# Designing a nanobody against an IPExxxVDY family protein

The target is an IPExxxVDY family protein from Bacteroidota, possibly a single domain of it.

Target sequence: MSREKKITRHTIGTGEPQPFFFLGVVSAEPDYRLSVMINRHLGTDLRKCNEDITVAGPAGTQQFSRFSPENRAFSLVSNRSGVNVLLRKLKNIDYLLVPGGVQGKKEAEELAASLRLIPEITAVFIFDSRHNCDQNLSLLAL

Starting nanobody, numbered sequentially along the chain: QVQLVETGGGLVQPGGSLRLSCTASGFTVIDYLMTWYRQAPGKQRELVAVIAPLSDDTNYTDSVRGRFTISRDNTKNMVYLQMNSLKPEDTAVYYCNVYKSSSWGQGTQVTVSS

Co-folded model of the target and the binder:
Amino acid sequence: MSREKKITRHTIGTGEPQPFFFLGVVSAEPDYRLSVMINRHLGTDLRKCNEDITVAGPAGTQQFSRFSPENRAFSLVSNRSGVNVLLRKLKNIDYLLVPGGVQGKKEAEELAASLRLIPEITAVFIFDSRHNCDQNLSLLAL
Amino acid sequence: QVQLVETGGGLVQPGGSLRLSCTASGFTVIDYLMTWYRQAPGKQRELVAVIAPLSDDTNYTDSVRGRFTISRDNTKNMVYLQMNSLKPEDTAVYYCNVYKSSSWGQGTQVTVSS
């Protein structure tokens, strides 16, 4: 039996967290170049958000970059900040791509298929929030 | 100390199958993005297949999609590449590695004779 019921998740009005899907994106490109390549290939308008994702750590605050289009259909989040990793159990994954709003697995699969067509993207994976027990997952659900 | 040992290569006829194995020591394969690469004579090493950390999700280069399957056995700390419907252009030395590692094993030779 899973003990994840003790872990507070993003919950609205029901008392039980809703699962969400996010993408892991493997690419050697820096965030600003990857955002441009995604914009070109998908016709989106990713732009750097004013506020990074911030995590408190033993050596001080860690900041992870975030890019979003104006309509906030999804966010591109760096999984790295120097030697620090946002989702530590996914340390080989360079970027996280989080659909905005209520989107299911089918929408995640469609986005992943589109991203896989970009030559500078080595791989795209779909992750289920229920199968990733990282304390920082809540930061991705906005 | 990280080590990766590739086995299972050999000579096979077109249309045949082989299963490659990668034995890992010094780290736990489920925690890493594990990859298979291949290098044909006179060519650059190319990515063939990847398997996600902490899940069974996989990605393949176009030339092998539908024919090759990467998998892992977490209890044995091993990664596999099942190669079906082999073609002469699949002839190469195959390497298993952790993504972005510069430390390569000996690889295992796969030869598909016409």
């Amino acid at each position: 039996m899973s003990r994840e019921k003790k872990i507070t998740r993003h919950t609205i009005g029901t008392g039980e967290p809703q699962p969400f899907f996010f993408l892991g994106v493997v690419s050697a490109e820096p965030d600003y170049r990857l955002s441009v390549m995604i914009n070109r290939h998908l016709g989106t308008d990713l732009r750097k958000c004013n506020e990074d994702i911030t995590v408190a750590g033993p050596a001080g605050t860690q900041q992870f970059s975030r890019f979003s289009p104006e309509n906030r259909a999804f966010s591109l989040v760096s999984n790295r900040s120097g030697v620090n990793v946002l989702l530590r159990k996914l340390k080989n994954i360079d970027y996280l791509l989080v659909p905005g709003g209520v989107q299911g697995k089918k929408e995640a699969e469609e986005l992943a298929a589109s991203l896989r067509l970009i030559p500078e993207i080595t791989a795209v994976f779909i992750f289920d929030s229920r199968h990733n027990c990282d304390q920082n997952l809540s930061l991705l659900a906005l | 100390q990280v080590q990766l040992v590739e086995t299972g290569g050999g000579l096979v006829q077109p249309g045949g199958s082989l299963r490659l194995s990668c034995t890992a020591s010094g780290f736990t394969v489920i925690d890493y993005l594990m990859t298979w690469y291949r290098q044909a004579p006179g060519k650059q090493r190319e990515l063939v297949a990847v398997i996600a950390p902490l899940s069974d999700d996989t990605n393949y280069t176009d030339s092998v999609r539908g024919r090759f399957t990467i998998s892992r056995d977490n209890t044995k700390n091993m990664v596999y590449l099942q190669m079906n419907s082999l073609k002469p252009e699949d002839t190469a030395v195959y390497y298993c590695n952790v993504y972005k590692s510069s430390s390569w094993g000996q690889g295992t030779q796969v030869t598909v004779s016409s």

None of these binders has been made or assayed, so every structure and binding effect here is a prediction.

## The CDR2 and CDR3 loops

Q: What does Ala52Gln do in the binder's CDR2?

A: Predicted affinity decreases sharply. Ala52 rests against the target's Phe125 and Phe127, and with glutamine no reliable pose emerges. This aromatic surface probably has little room for a longer, polar side chain.

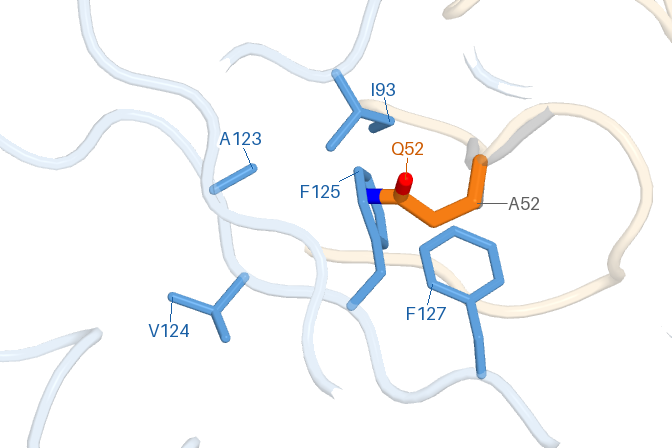
Ala52Gln laid onto the earlier pose near target Phe125 and Phe127, with the old side chain gray, the new one orange and target residues blue. In every panel, a dashed line is a polar contact in that particular model; the text goes by what most predictions agree on, which may be fewer bonds.

Q: How does Lys100Tyr fare in CDR3?

A: It scores far below the starting design. Lys100 forms a salt bridge with target Asp94, despite the like charge of target Arg80 nearby. Tyrosine cannot supply that charge pairing, which may be why the complex becomes uncertain.

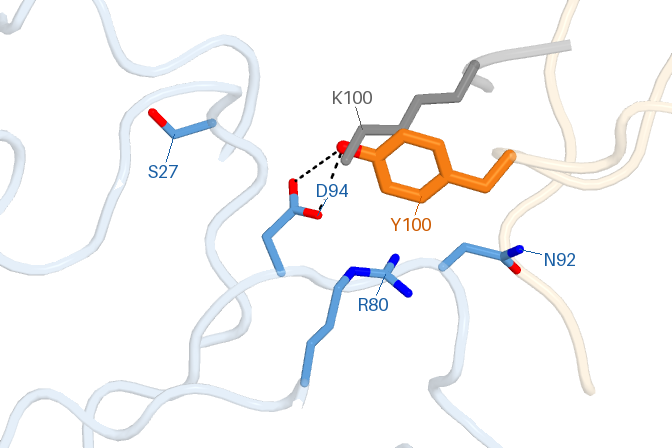
Lys100Tyr with target Arg80 and Asp94.

## The far end of CDR2

Q: What follows from reversing a charge with Asp57Lys?

A: The predicted effect is strongly negative. Asp57 lies against target Phe125 and hydrogen-bonds to the backbone of target Ile126. The variant has no dependable pose, but lysine cannot accept a hydrogen bond and might be repelled by target Arg116.

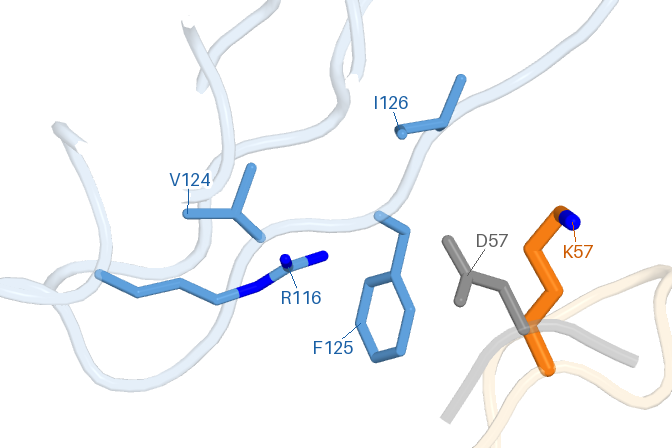
Asp57Lys with target Arg116, Phe125 and Ile126.

Q: And Asp57Glu, which keeps the charge?

A: This is also expected to reduce affinity, though less severely. Its placement is unresolved. One extra methylene may carry the carboxylate past the target's Ile126 backbone, so length seems to matter as well as charge.

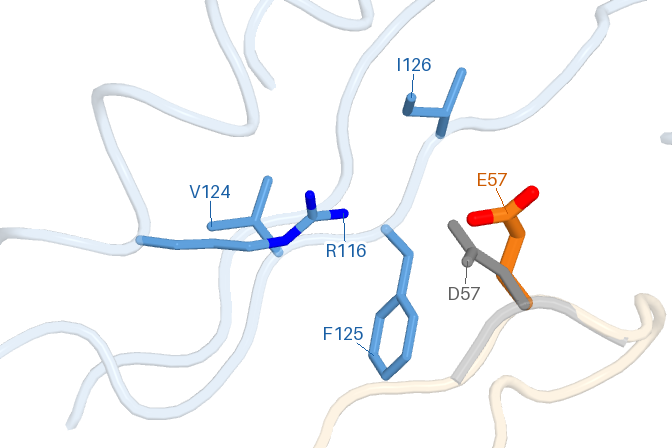
Asp57Glu with target Arg116, Phe125 and Ile126.

Q: What happens when Tyr32Leu in CDR1 joins Val50Ile, Thr58Met and Asn59Ile?

A: The combination scores below the starting design, with no trustworthy pose. Originally, Tyr32 touches target Lys91, Val50 meets target Phe125, and Thr58 only grazes that ring. Asn59 sits against target Ala123 and hydrogen-bonds to the target's Val124 backbone. An isoleucine side chain cannot make that bond, but any of the four mutations could be responsible.

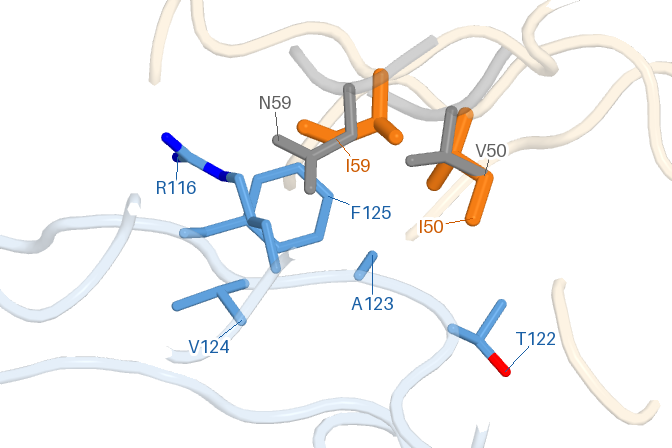
Asn59Ile and Val50Ile with target Ala123, Val124 and Phe125.

## CDR3 and the neighboring loops

Q: What is the effect of Tyr99Gln?

A: Predicted affinity falls steeply. Tyr99 covers target Val26, while the glutamine variant cannot be placed with confidence. A flexible amide is probably a poor substitute for a broad ring on this hydrophobic strand residue.

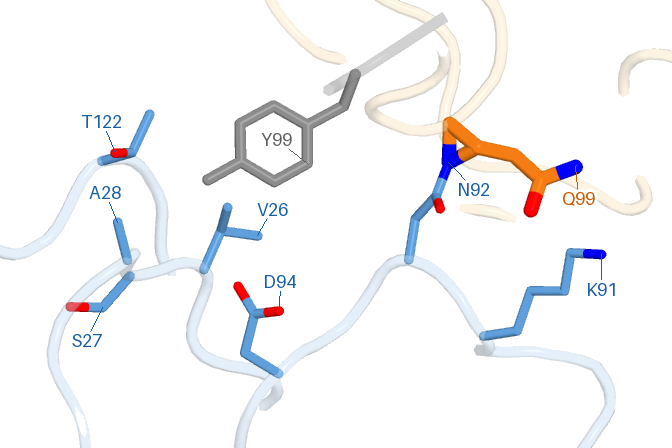
Tyr99Gln with target Val26 and Thr122.

Q: How does Lys100Arg compare?

A: Predicted affinity increases, and this becomes the best design so far. Arginine keeps the salt bridge to target Asp94, remains near target Arg80, and adds a hydrogen bond to the target's Ser27 backbone. Its guanidinium group can serve several partners at once, a plausible source of the gain.

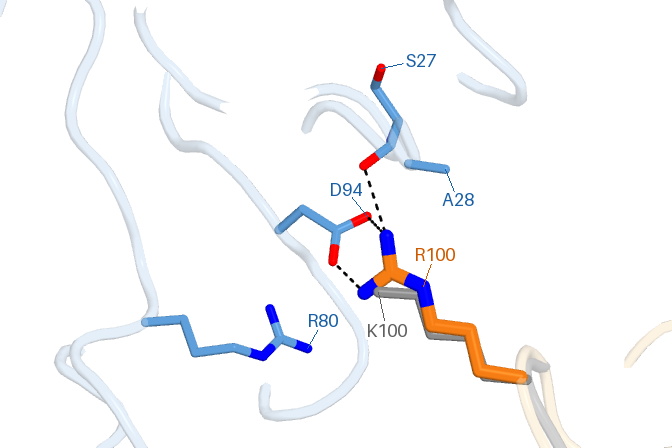
Lys100Arg with target Ser27, Arg80 and Asp94.

Q: With Arg100 in place, what do Ala52Leu, Leu54Ile, Asn59Ser and Tyr99Thr do together?

A: They score far below the best design so far, and the pose is uncertain. The step disturbs four sites: Ala52 by the target's two phenylalanines, Leu54 on target Lys89 and Leu90, Asn59 at the target's Val124 backbone, and Tyr99, which now touches target Thr122 as well as Val26. Crowding at 52 and lost coverage at 99 are both possible, but neither is isolated.

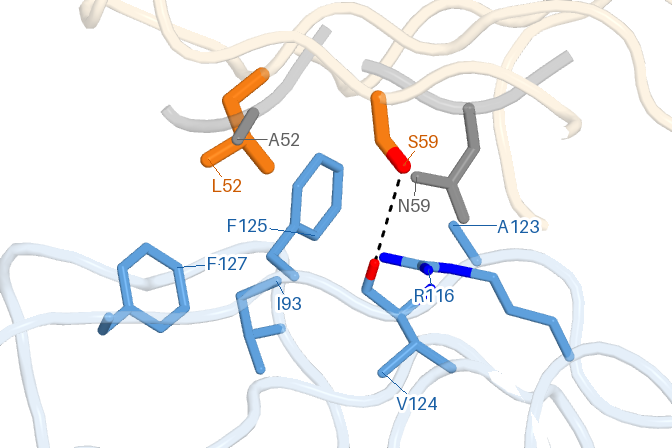
Asn59Ser and Ala52Leu with target Val124, Phe125 and Phe127.

## Around the target's Val26 and Phe125

Q: What does Leu33Lys do in CDR1?

A: It is expected to reduce affinity greatly. Leu33 nestles among target Val26, Asn92 and Phe125, and its backbone hydrogen-bonds to Asn92. Lysine yields no convincing complex, probably because burying a charge in this largely nonpolar spot is costly.

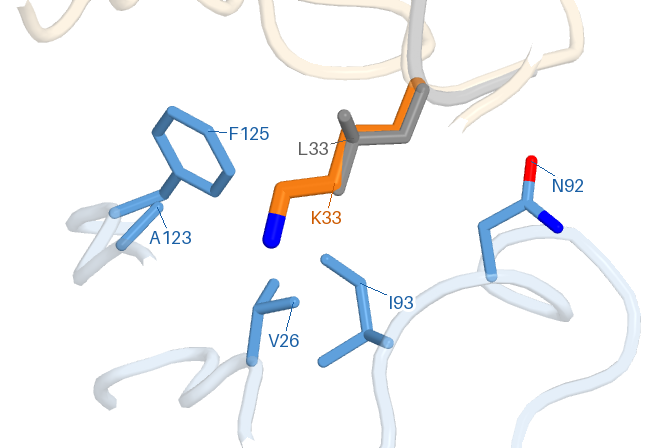
Leu33Lys laid onto the earlier pose near target Val26, Asn92 and Phe125.

Q: How does the smaller, neutral side chain of Asp57Ser fare?

A: The predicted effect is negative. Serine preserves both the contact with target Phe125 and the bond to the target's Ile126 backbone. Elsewhere, binder Leu33, Pro53 and Arg100 lose their links to target Val26, Ile93 and Ser27, respectively. Together, the substitutions at 57 suggest a need for both short reach and negative charge.

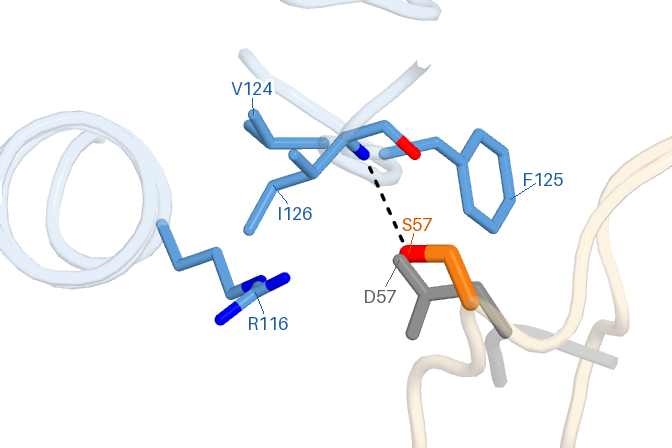
Asp57Ser with target Arg116, Phe125 and Ile126.

Q: What comes of combining Leu33Ile, Asn59Gly, Tyr99His and Arg100Lys?

A: Predicted affinity decreases greatly, and no pose is well supported. Glycine removes the side chain that reaches the target's Val124 backbone, and histidine offers target Val26 a smaller, more polar ring. Lysine undoes the earlier gain beside target Asp94, while isoleucine reshapes the residue facing target Phe125. Their separate effects cannot be read from this step.

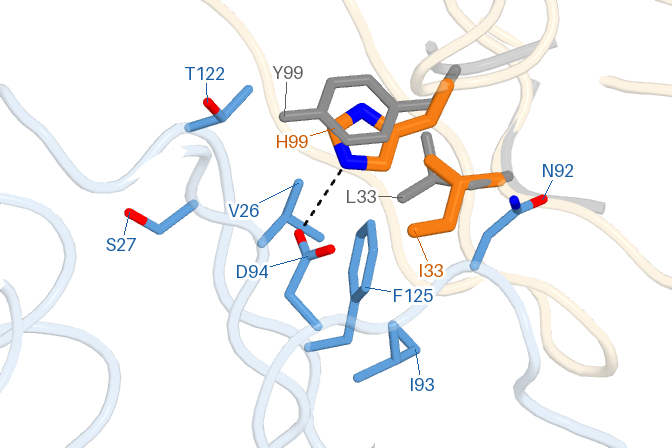
Leu33Ile and Tyr99His with target Val26, Asn92, Thr122 and Phe125.

Q: What about Ala52Val, a modest hydrophobic enlargement?

A: It scores far below the best design so far, with no credible placement. Valine should suit the target's Phe125 and Phe127 chemically, so size is the likelier problem. That reading also fits the glutamine and leucine variants.

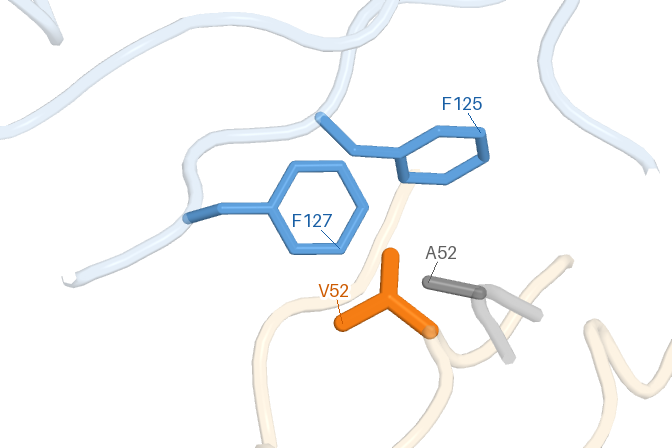
Ala52Val with target Phe125 and Phe127.

Q: What does a second positive charge in CDR3, from Tyr99Lys, bring?

A: The predicted effect is large and negative. The ring lying on target Val26 and Thr122 is gone, and the binding mode becomes unclear. Although target Asp94 is nearby, position 99 seems to need nonpolar surface more than charge.

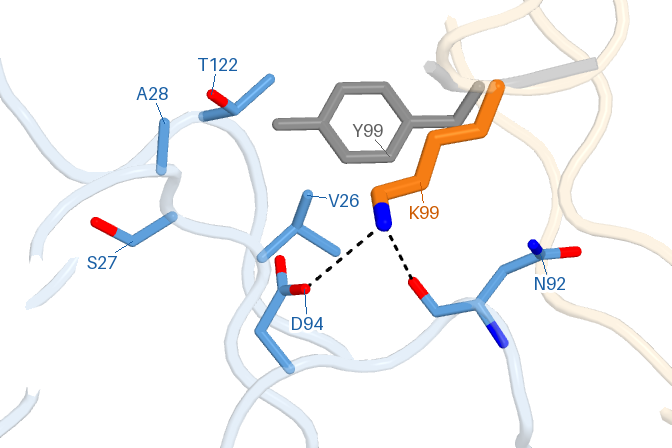
Tyr99Lys with target Val26, Asp94 and Thr122.

Q: How does Leu33Ile behave on its own?

A: It is expected to enhance affinity and is carried forward alongside Arg100. Isoleucine keeps the backbone bond to target Asn92 and the packing against Asn92 and Phe125, while trading target Val26 for Ile93. Binder Pro53 also gains contact with target Phe125 and Phe127. The branched shape may seat both loops better, and the earlier combination probably suffered from its other mutations.

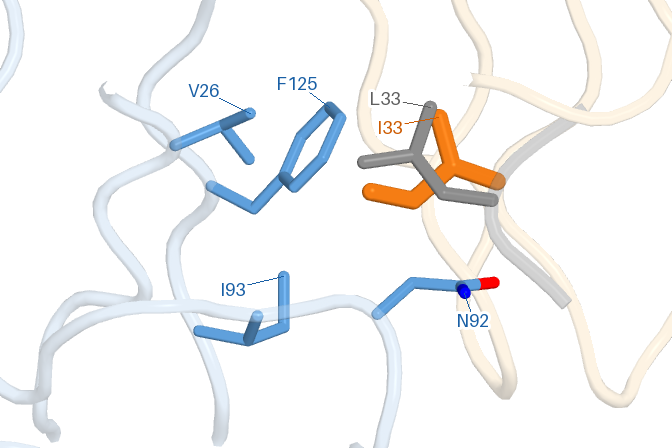
Leu33Ile with target Val26, Asn92, Ile93 and Phe125.

## The tip of CDR2 and its surroundings

Q: What does Leu54Phe change?

A: Predicted affinity is about the same, so Leu54 stays. Leucine touches target Lys89 and Leu90, whereas phenylalanine reaches only Lys89. Binder Tyr32 gains contact with target Asn92, and binder Pro53 loses target Phe125. These shifts may roughly cancel.

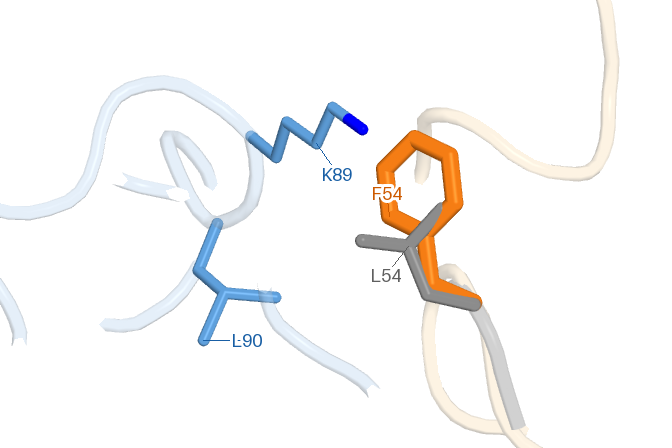
Leu54Phe with target Lys89 and Leu90.

Q: What happens when Thr58Val replaces a hydroxyl with a methyl?

A: It scores level with the best design so far and is not kept. Threonine merely brushes target Arg116, and valine only skims target Phe125, a contact that binder Pro53 loses. Position 58 appears too peripheral for this swap to matter.

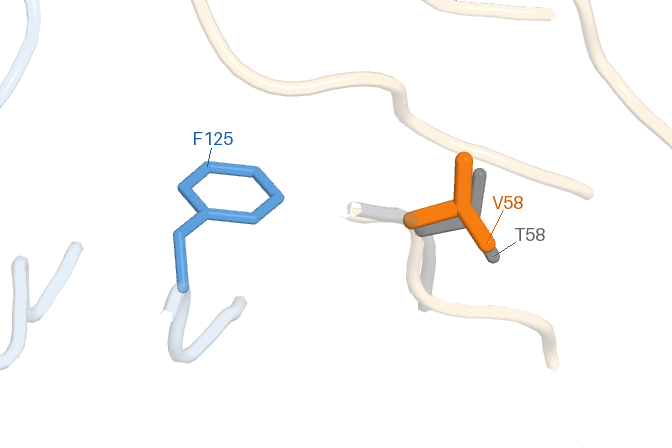
Thr58Val with target Phe125.

Q: What do Asp31Glu, Leu54Phe, Ser55Ile and Tyr99Phe do together?

A: Predicted affinity increases, and all four are kept. Ile55 packs against target Phe127, which serine hardly reached. Phe54 touches target Lys89 and Leu90, Phe99 retains target Val26 and Thr122, and Glu31 stays marginal, near target Lys89 and Asn92. Meanwhile, binder Ala52 loses target Phe127 and binder Pro53 loses target Phe125. The new hydrophobic contact at 55 is a plausible contributor, but only Leu54Phe has been tried alone, with a neutral result.

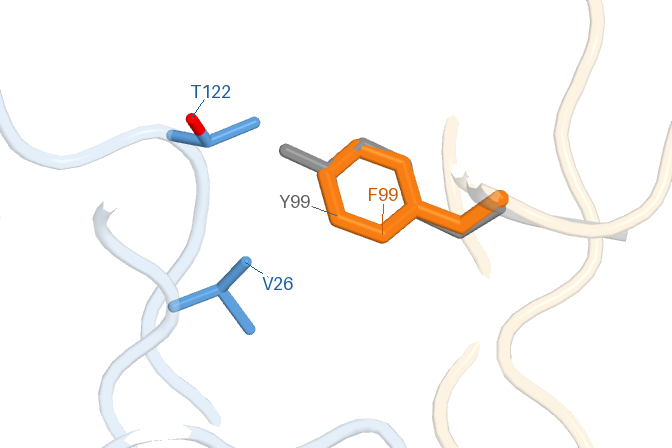
Tyr99Phe with target Val26 and Thr122.

## The assembled interface

This last design is the best overall. It carries Asp31Glu, Leu33Ile, Leu54Phe, Ser55Ile, Tyr99Phe and Lys100Arg, and its predicted binding is far stronger than that of the start, with a confidently modelled interface.

Final nanobody: QVQLVETGGGLVQPGGSLRLSCTASGFTVIEYIMTWYRQAPGKQRELVAVIAPFIDDTNYTDSVRGRFTISRDNTKNMVYLQMNSLKPEDTAVYYCNVFRSSSWGQGTQVTVSS

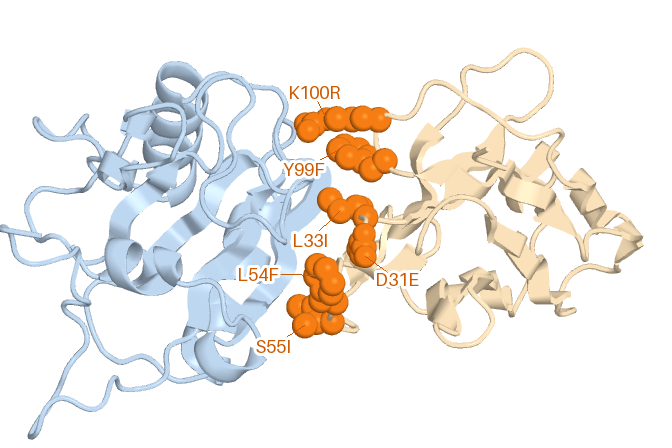
The whole final complex, with the target pale blue, the binder pale orange and side chains that differ from the start as orange spheres.

Q: What does this target want from a binder?

A: The predictions favor close hydrophobic packing around the target's Phe125 and Phe127. Binder Ile33, Val50 and a small Ala52 meet the first ring, while Pro53 and Ile55 meet the second. They also favor a nonpolar aromatic ring at binder position 99, over target Val26 and Thr122, and accept either leucine or phenylalanine at 54, by target Lys89 and Leu90.

Polar contacts frame this packing. Binder Asp57 bonds to the target's Ile126 backbone and, in the final model, forms a salt bridge with target Arg116. Binder Asn59 bonds to the target's Val124 backbone, though it is never varied alone, and the backbone of binder Ile33 bonds to target Asn92. Arginine is preferred at 100, where it pairs with target Asp94, although its bond to target Ser27 is absent from the final model.

The predictions argue against enlarging Ala52, placing lysine at 33, replacing the ring at 99 with a flexible polar or charged chain, changing the length or charge of Asp57, and giving up the positive charge at 100.